The target was a cold-shock DNA-binding domain protein from Alphaproteobacteria: MKLETNRMSQGTVKWFNTQKGYGFIDPDDSGNDVFVHITAVQNSGLNGLNEGQKVTYELEEQRNGKMAAVNLEVVE

The starting binder was an antibody Fv: VH: EVQLVESGGGLVQPGGSLRLSCAASGFTFDDYDMNWVRQAPGKGLEWVSWIALVDGIAYYADSVKGRFTISRDNAKNSLSLQMNSLRDEDTAVYYCAREPSGTKYNTMDVWGQGTTVTVSS VL: DIQMTQSPSSVSASVGDRVTITCRASQGISNGLAWYQQKPGKAPKFLIYAASTLQSGVPSRFSGSGSGTDFTLTISSLQPEDFATYYCLQNYNYPYTFGGGTKVEIK

Folding the sequences together gives this model.
Amino acid sequence: MKLETNRMSQGTVKWFNTQKGYGFIDPDDSGNDVFVHITAVQNSGLNGLNEGQKVTYELEEQRNGKMAAVNLEVVE
Amino acid sequence: EVQLVESGGGLVQPGGSLRLSCAASGFTFDDYDMNWVRQAPGKGLEWVSWIALVDGIAYYADSVKGRFTISRDNAKNSLSLQMNSLRDEDTAVYYCAREPSGTKYNTMDVWGQGTTVTVSS
Amino acid sequence: DIQMTQSPSSVSASVGDRVTITCRASQGISNGLAWYQQKPGKAPKFLIYAASTLQSGVPSRFSGSGSGTDFTLTISSLQPEDFATYYCLQNYNYPYTFGGGTKVEIK
């Protein structure tokens, strides 16, 4: 079997600014902060993110080689 | 070396239009929000406009809303300001400035040397 | 829109003096305030963000304080290169707004 189940990441919202339309997630595994765009948040069924929220997300590689969060879910 | 170079300033009559450009080099343009700031002769700084590092979000000072349009072309490392319906009070040196995206309250850290717009009848 | 009232509009001072400049916001802006220095014919130079955080390379004689509505820039011992005009900027909310500026002049 090969279930591609291990690409879900978890982190804590560092900050998110709805006026700027983006923010950053501090990943649970050490590493660089993860960019998140408001469109990805809205496509995930969320209106925004709050500092300190725990989230799960998938990493999507952008054309410039940078990773961005998509498919977000808030973890209670 | 990080550089921002503005161009497109000049003399224009009231009601006229100008398009300013800002060429960026020495850094990853896509990682920065961008601003226009102006300074009328002998006056203080006035923020004009801001555009997000990604498409679709821009803000304007009330004094220019509906007349000015900020845009960027990340493939060309360029920022633009389309200025329509120009007025005498738009006379100023116009600066472009980059704004880092990595921290919550970061601010404009690198500025160009400015381009002069003179609106005169 | 958030208005920034900066005072004084000018100050005459001698080398070695302590100089204090204030900005007051028309509503709470948390610590969303930056300070800039500008010399004649030059673009502004970034000094401080988040009310109190010095940019790398800015001399330690510069300090910022305050939160909410009342903010202060202090130059603890004025140097010859510090004669300039200083501006505060609120970047808490759009539109961003500058204070009116404070010109620091040689006494």

Binder residues carry the prefix H: for the heavy chain or L: for the light chain, and target residues have no prefix. Numbering runs sequentially along each chain, without an antibody scheme. Structures and binding effects alike were computed, not measured.

The site combined aromatic and polar surfaces. The target's strands supplied the rings of W15, Y22, F24, F35 and H37, along with K14, G21 and K66, while its loops supplied Q19, K20, D33 and E51. In the starting complex, K20 formed salt bridges with H:D33 and H:E99, lay against H:W50 and hydrogen bonded to L:Y96. Its neighbour Q19 met H:Y59, L:N93 and L:Y94. H:L53 rested on Y22 and F35, with H:D33 and H:S101 also touching Y22. Further salt bridges joined H:D31 to K66 and H:K104 to E51.

In step 1, the L:Y94→R variant was predicted to lose affinity for the target. The tyrosine, in CDR-L3, had leaned against Q19. With arginine there, the complex could not be modelled reliably, so no new contacts could be assigned. A positive charge near K20 may have been unwelcome, although no dependable structure supported that inference. The starting design remained the running best.

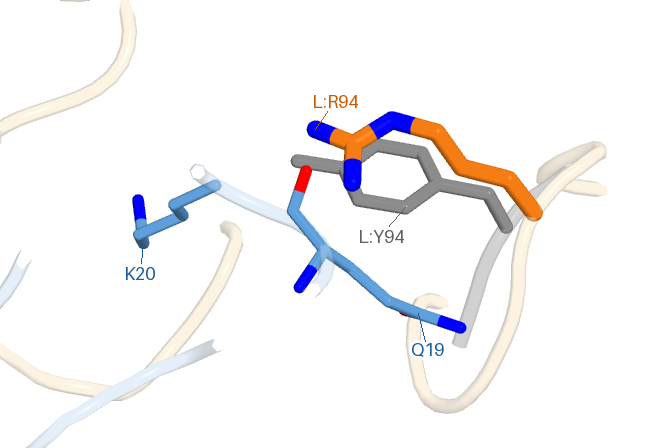
L:Y94→R beside Q19 and K20, with the old side chain gray, the new one orange and target residues blue. Each close-up shows one of several predicted models, with close polar atoms joined by dashes; only those that persist from model to model count as bonds in the text.

Step 2 was H:I57→Q/L:Y96→I, and what it did to predicted binding was leave it about as it was. In CDR-H2, H:I57 had only grazed Q19, K20, G21 and I38, whereas glutamine hydrogen bonded to the backbone of Q19. In CDR-L3, isoleucine gave up the hydrogen bond from L:Y96 to K20 and found no lasting partner. Elsewhere, H:V54 settled against F35 and H:S101 against F24. Gains and losses may have cancelled, or each may have mattered little. Neither substitution was kept.

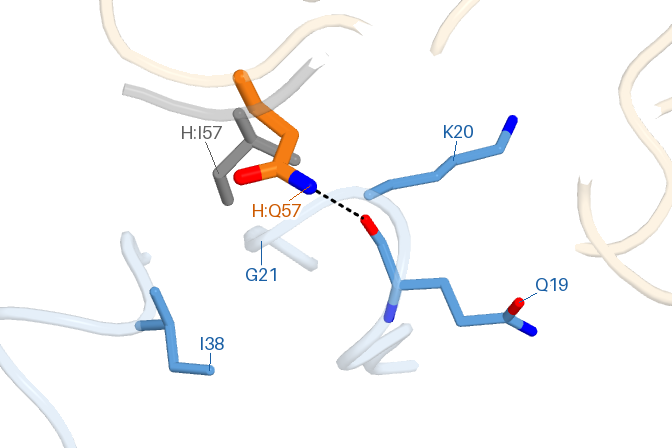
H:I57→Q with target residues Q19, K20, G21 and I38.

In the H:D31→W/H:L53→F variant of step 3, modelled recognition of the target was better. Tryptophan in CDR-H1 exchanged the aspartate's salt bridge to K66 for packing against F24, F35 and K66, and the neighbouring H:D30 took over the charge pairing. Phenylalanine in CDR-H2 covered Y22 and F35, as leucine had, while H:V54 gained contact with F35. Broad rings plausibly suited this exposed aromatic patch by shielding more of it from water, but the step could not divide the credit between them. Both entered the running best.

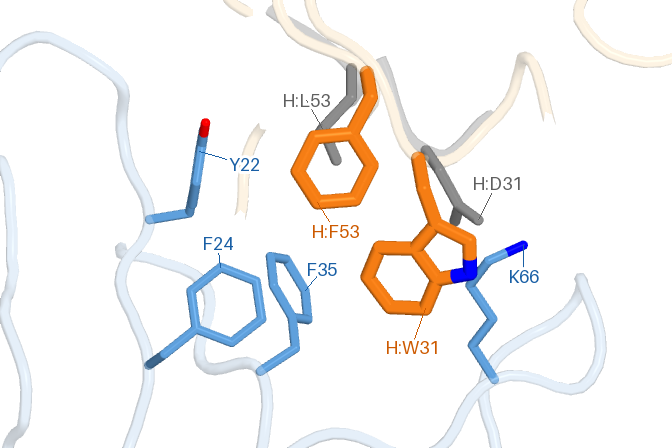
H:D31→W/H:L53→F with target residues Y22, F24, F35 and K66.

Step 4 set H:Y59→S/L:Y94→S against the running best, and the pair underperformed it in predicted affinity. H:Y59 had lain against Q19 and hydrogen bonded to its backbone, but serine held no consistent contact. L:Y94, which by now touched both Q19 and K20 and hydrogen bonded to K20, gave way to a serine that retained only the backbone hydrogen bond to Q19. The bond from L:N93 to Q19 also disappeared. Serine has a hydroxyl but lacks tyrosine's reach and surface, so the pair probably left this target loop poorly covered. It was discarded.

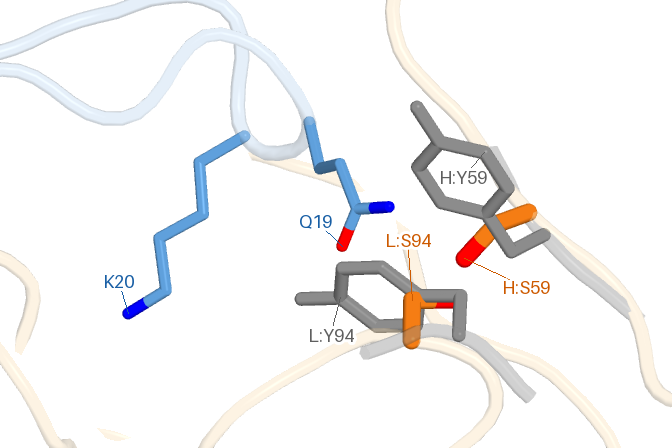
H:Y59→S/L:Y94→S with target residues Q19 and K20.

The H:D30→E variant, in step 5, was computed to lose affinity. The aspartate in CDR-H1 had formed a salt bridge with K66, whereas glutamate merely rested against that lysine. Since the charge was unchanged, the extra methylene presumably moved the carboxylate out of position. Even a conservative substitution can upset the geometry of an ion pair. H:D30 stayed.

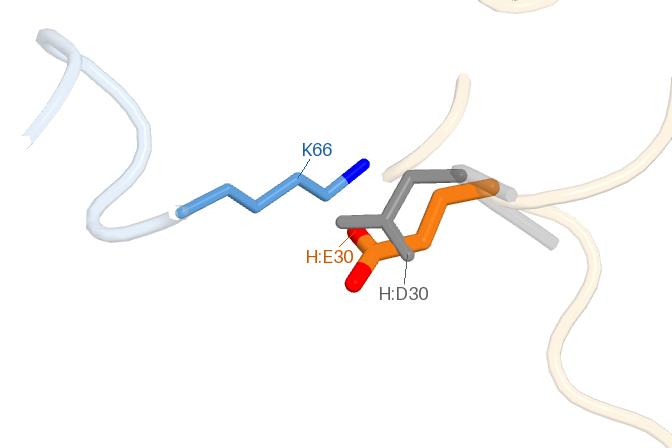
H:D30→E with target residue K66.

What L:Y96→D did to predicted binding in step 6 was weaken it greatly. The CDR-L3 tyrosine had hydrogen bonded to K20. Aspartate, despite its complementary charge, made no stable contact with the target, and the salt bridge from H:K104 to E51 was lost too. The missing hydrogen bond was unlikely to be the whole explanation, because isoleucine had also removed it in step 2, albeit alongside another substitution. Perhaps a short, unpaired acid was costly near a lysine already served by H:E99. The tyrosine was retained.

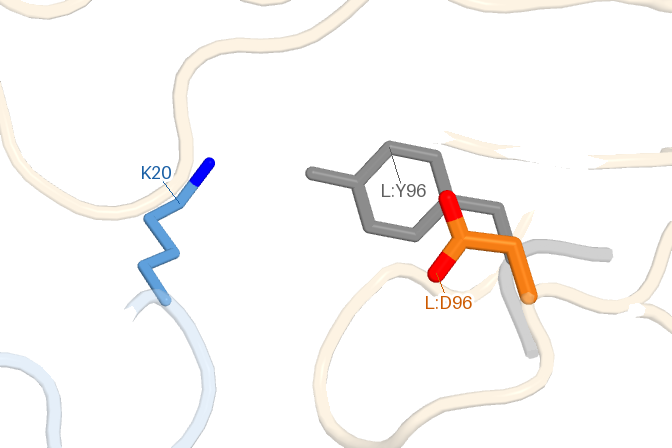
L:Y96→D with target residue K20.

In step 7, the L:Y94→L variant showed better recognition of the target in the model. Leucine preserved the backbone hydrogen bond and the packing with Q19, but gave up tyrosine's contacts with K20. L:N93 lost its hydrogen bond to Q19, while over in CDR-H2, H:D55 came against H37 and hydrogen bonded to it. The local contacts alone did not explain the gain. A medium-sized, nonpolar side chain may have let the Fv seat itself more favourably, without the charge of arginine or the small surface of serine. L:L94 was carried forward.

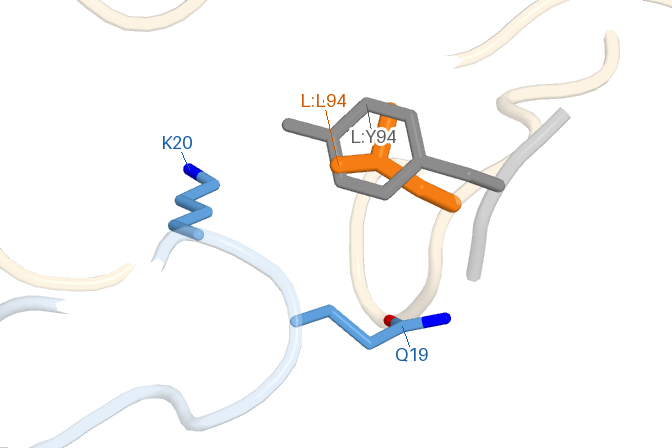
L:Y94→L with target residues Q19 and K20.

Compared with the running best, H:V54→A in step 8 roughly matched it in predicted affinity. Valine in CDR-H2 had touched F35 and H37, and alanine reached only F35. The valine's contact with H37 therefore seemed to contribute little. With no clear advantage to the smaller residue, H:V54 remained.

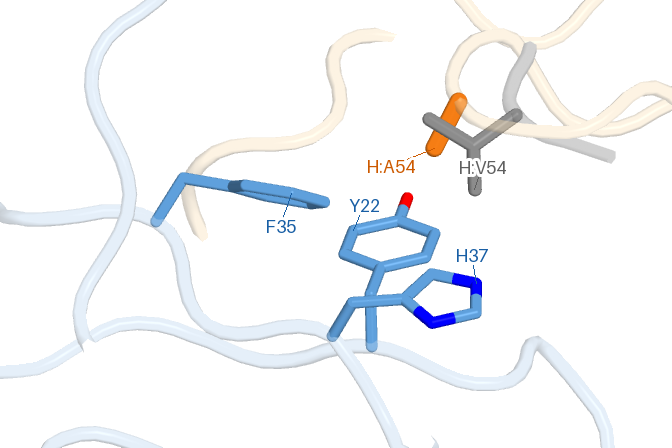
H:V54→A with target residues Y22, F35 and H37.

Step 9 produced the H:A52→N/H:I57→L variant, which was expected to gain affinity. Both original CDR-H2 residues had only skimmed the target, H:A52 at K20 and H:I57 along Q19, K20 and G21. Asparagine now hydrogen bonded to the backbone of K20, and leucine packed against the same residue. H:V54 added contact with Y22, although H:D55 no longer packed against H37. Lysine offers a polar backbone and a hydrocarbon stem as well as a charge, which may explain why an amide and an aliphatic side chain worked together here. Their separate contributions were unknown, and both joined the running best.

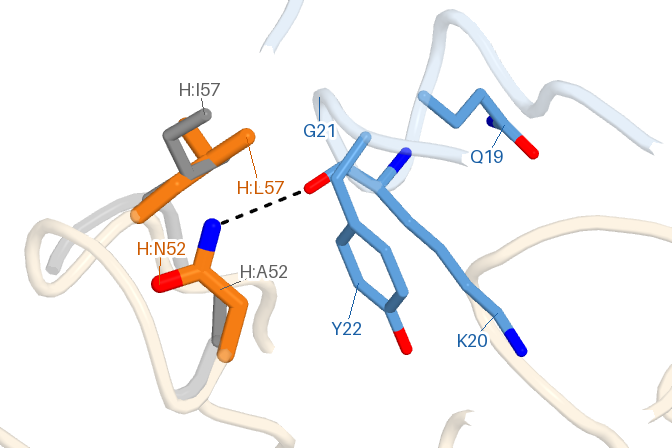
H:A52→N/H:I57→L with target residues Q19, K20, G21 and Y22.

The effect of H:L57→H/H:K104→F in step 10 was to weaken modelled binding severely. Histidine lost leucine's packing against K20 and only brushed Q19. In CDR-H3, phenylalanine lay against W15, as the lysine had, but could not replace its salt bridge to E51. Backbone hydrogen bonds from H:D30 to K66 and from H:G102 to K14 vanished, as did the contact of H:F53 with K66. The spread of these losses suggested a wider shift in fit, for which either substitution could have been responsible. Neither was adopted.

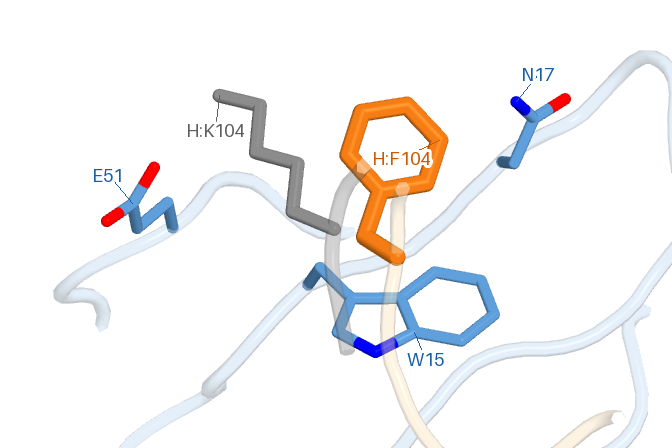
H:K104→F with target residues W15, N17 and E51.

With H:D33→K/H:T103→D in step 11, predicted recognition was poorer. H:D33 in CDR-H1 had packed against Y22 and hydrogen bonded to it. Lysine kept a hydrogen bond but put a positive charge close to K20. In CDR-H3, H:T103 had scarcely reached K14 and W15, and aspartate was similarly marginal at W15. H:S101 gained a backbone hydrogen bond to Y22, and L:L94 and L:Y96 closed against K20, but H:D30 lost its bonds to K66 and H:W31 left F35. Repulsion from K20 was a plausible cause, though it was not tested alone. The running best was unchanged.

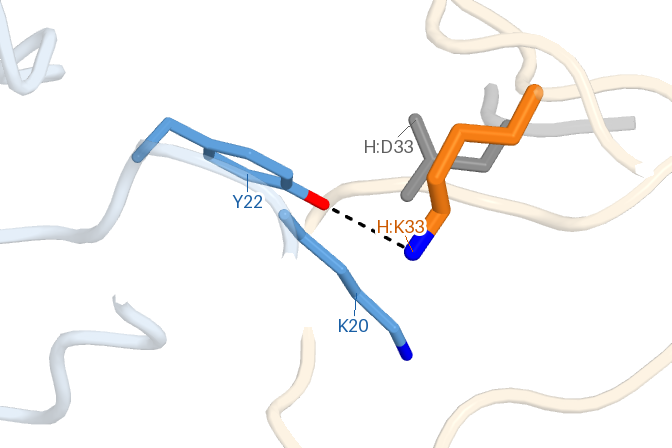
H:D33→K with target residues K20 and Y22.

The substitution set of step 12, H:W50→E/H:F53→Y, fell far below the running best in computed affinity. In CDR-H2, H:W50 had lain against K20, and H:F53 against Y22, F35 and K66. The variant's placement on the target was too uncertain for its contacts to be read. Replacing a large indole with an acid may have stripped cover from the lysine's stem, or the added hydroxyl may have fitted badly among the target's rings. Both explanations remained conjecture, and the pair was dropped.

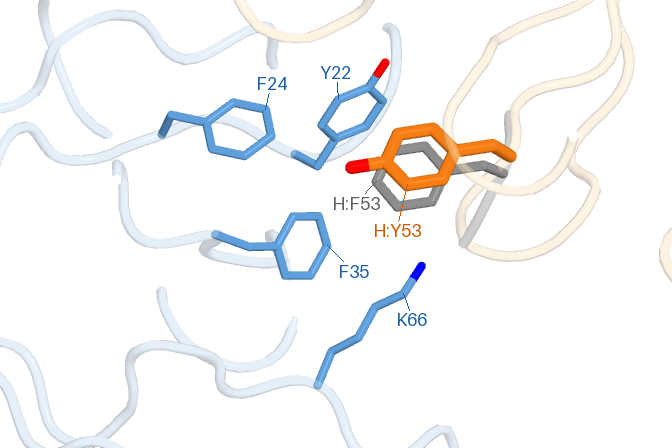
H:F53→Y with target residues Y22, F24, F35 and K66.

In step 13, the H:S101→Y/H:N106→Y variant was predicted to suffer a large loss of affinity. Both positions lay in CDR-H3. H:Y101 touched Y22 and F24, just as serine had, and neither asparagine nor tyrosine at H:106 engaged the target consistently. Meanwhile H:D30 lost its salt bridge and backbone hydrogen bond to K66, and H:W31 parted from F35. The added bulk found no new partners and may have displaced CDR-H1. Neither tyrosine was kept.

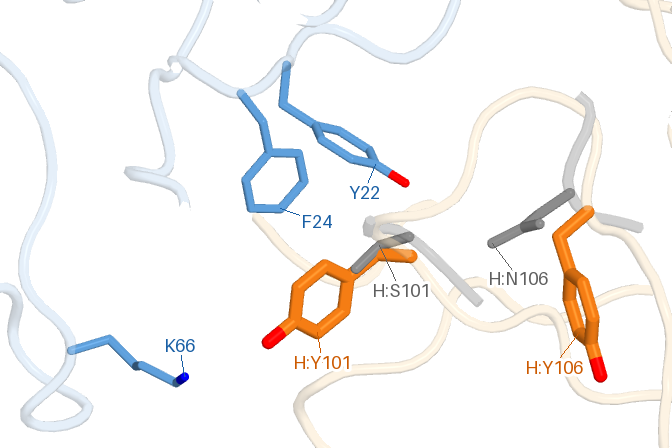
H:S101→Y/H:N106→Y with target residues Y22, F24 and K66.

What H:W31→D did in step 14 was leave predicted binding about the same. Restoring the starting residue removed the packing against F24, F35 and K66 and brought back a salt bridge to K66. That lysine in turn lost its bonds to H:D30 and its contact with H:F53. Ring packing and charge pairing thus appeared to be comparable options at H:31. This hinted that H:F53 had mattered more in step 3, although the surrounding sequence had since changed. The running best kept H:W31.

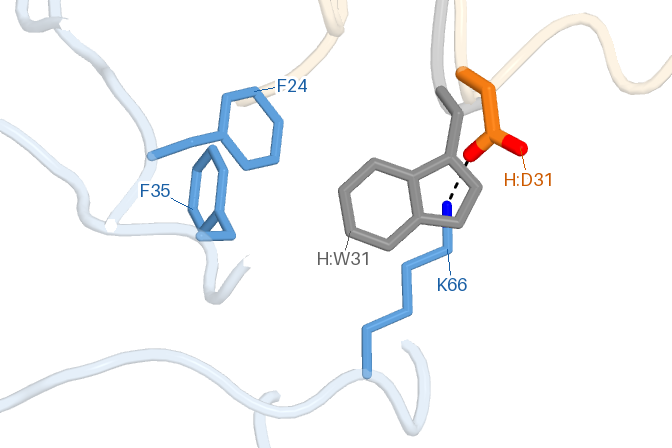
H:W31→D with target residues F24, F35 and K66.

In the H:W31→F/H:S101→P variant of step 15, modelled recognition was poorer. The smaller ring at H:31 held on to F24 but no longer reached F35 or K66, and H:F53 also lost K66. Proline in CDR-H3 maintained serine's contacts with Y22 and F24. Phenylalanine may have fallen short because it offered neither tryptophan's span nor aspartate's charge, or proline may have constrained its loop unfavourably. The pair was not carried forward.

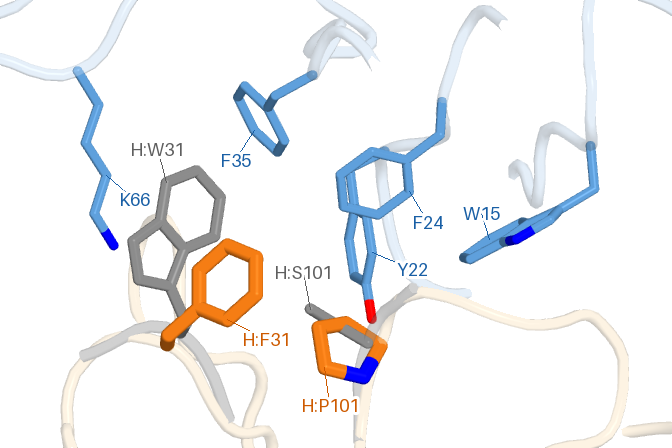
H:W31→F/H:S101→P with target residues W15, Y22, F24, F35 and K66.

The best design overall was the one reached in step 9, carrying H:D31→W/H:A52→N/H:L53→F/H:I57→L/L:Y94→L. It was predicted to bind far better than the start, and its interface was modelled with confidence.

Its sequence was: VH: EVQLVESGGGLVQPGGSLRLSCAASGFTFDWYDMNWVRQAPGKGLEWVSWINFVDGLAYYADSVKGRFTISRDNAKNSLSLQMNSLRDEDTAVYYCAREPSGTKYNTMDVWGQGTTVTVSS VL: DIQMTQSPSSVSASVGDRVTITCRASQGISNGLAWYQQKPGKAPKFLIYAASTLQSGVPSRFSGSGSGTDFTLTISSLQPEDFATYYCLQNYNLPYTFGGGTKVEIK

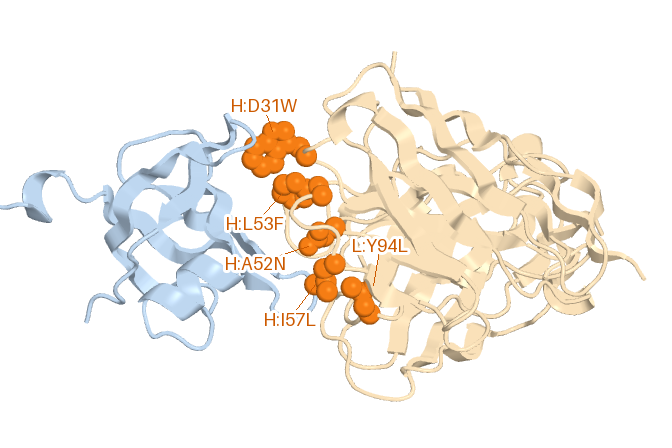
The whole final complex, with the target pale blue, the binder pale orange and side chains that differ from the start shown as orange spheres.

Taken together, the predictions favoured a binder that enclosed Q19 and K20 with mixed chemistry. Around K20, that meant an acid at H:99, a broad ring at H:50, a tyrosine hydroxyl at L:96, and the jointly introduced amide at H:52 and leucine at H:57. Around Q19, it meant tyrosine at H:59 and leucine at L:94, the only substitution to improve predicted binding on its own.

Across Y22, F24 and F35, the favoured arrangement had phenylalanine at H:53, aspartate at H:33 and a small serine at H:101. There was latitude at H:31, for tryptophan or aspartate, and at H:54, for valine or alanine. Charge pairs completed the interface, with aspartate preferred to glutamate at H:30 opposite K66, and lysine at H:104 opposite E51.

The predictions argued most directly against arginine at L:94 and aspartate at L:96. Less certainly, because the substitutions came in pairs, they disfavoured a positive charge at H:33, small or acidic replacements for the rings around Q19 and K20, loss of the charge at H:104, and extra bulk or rigidity in CDR-H3.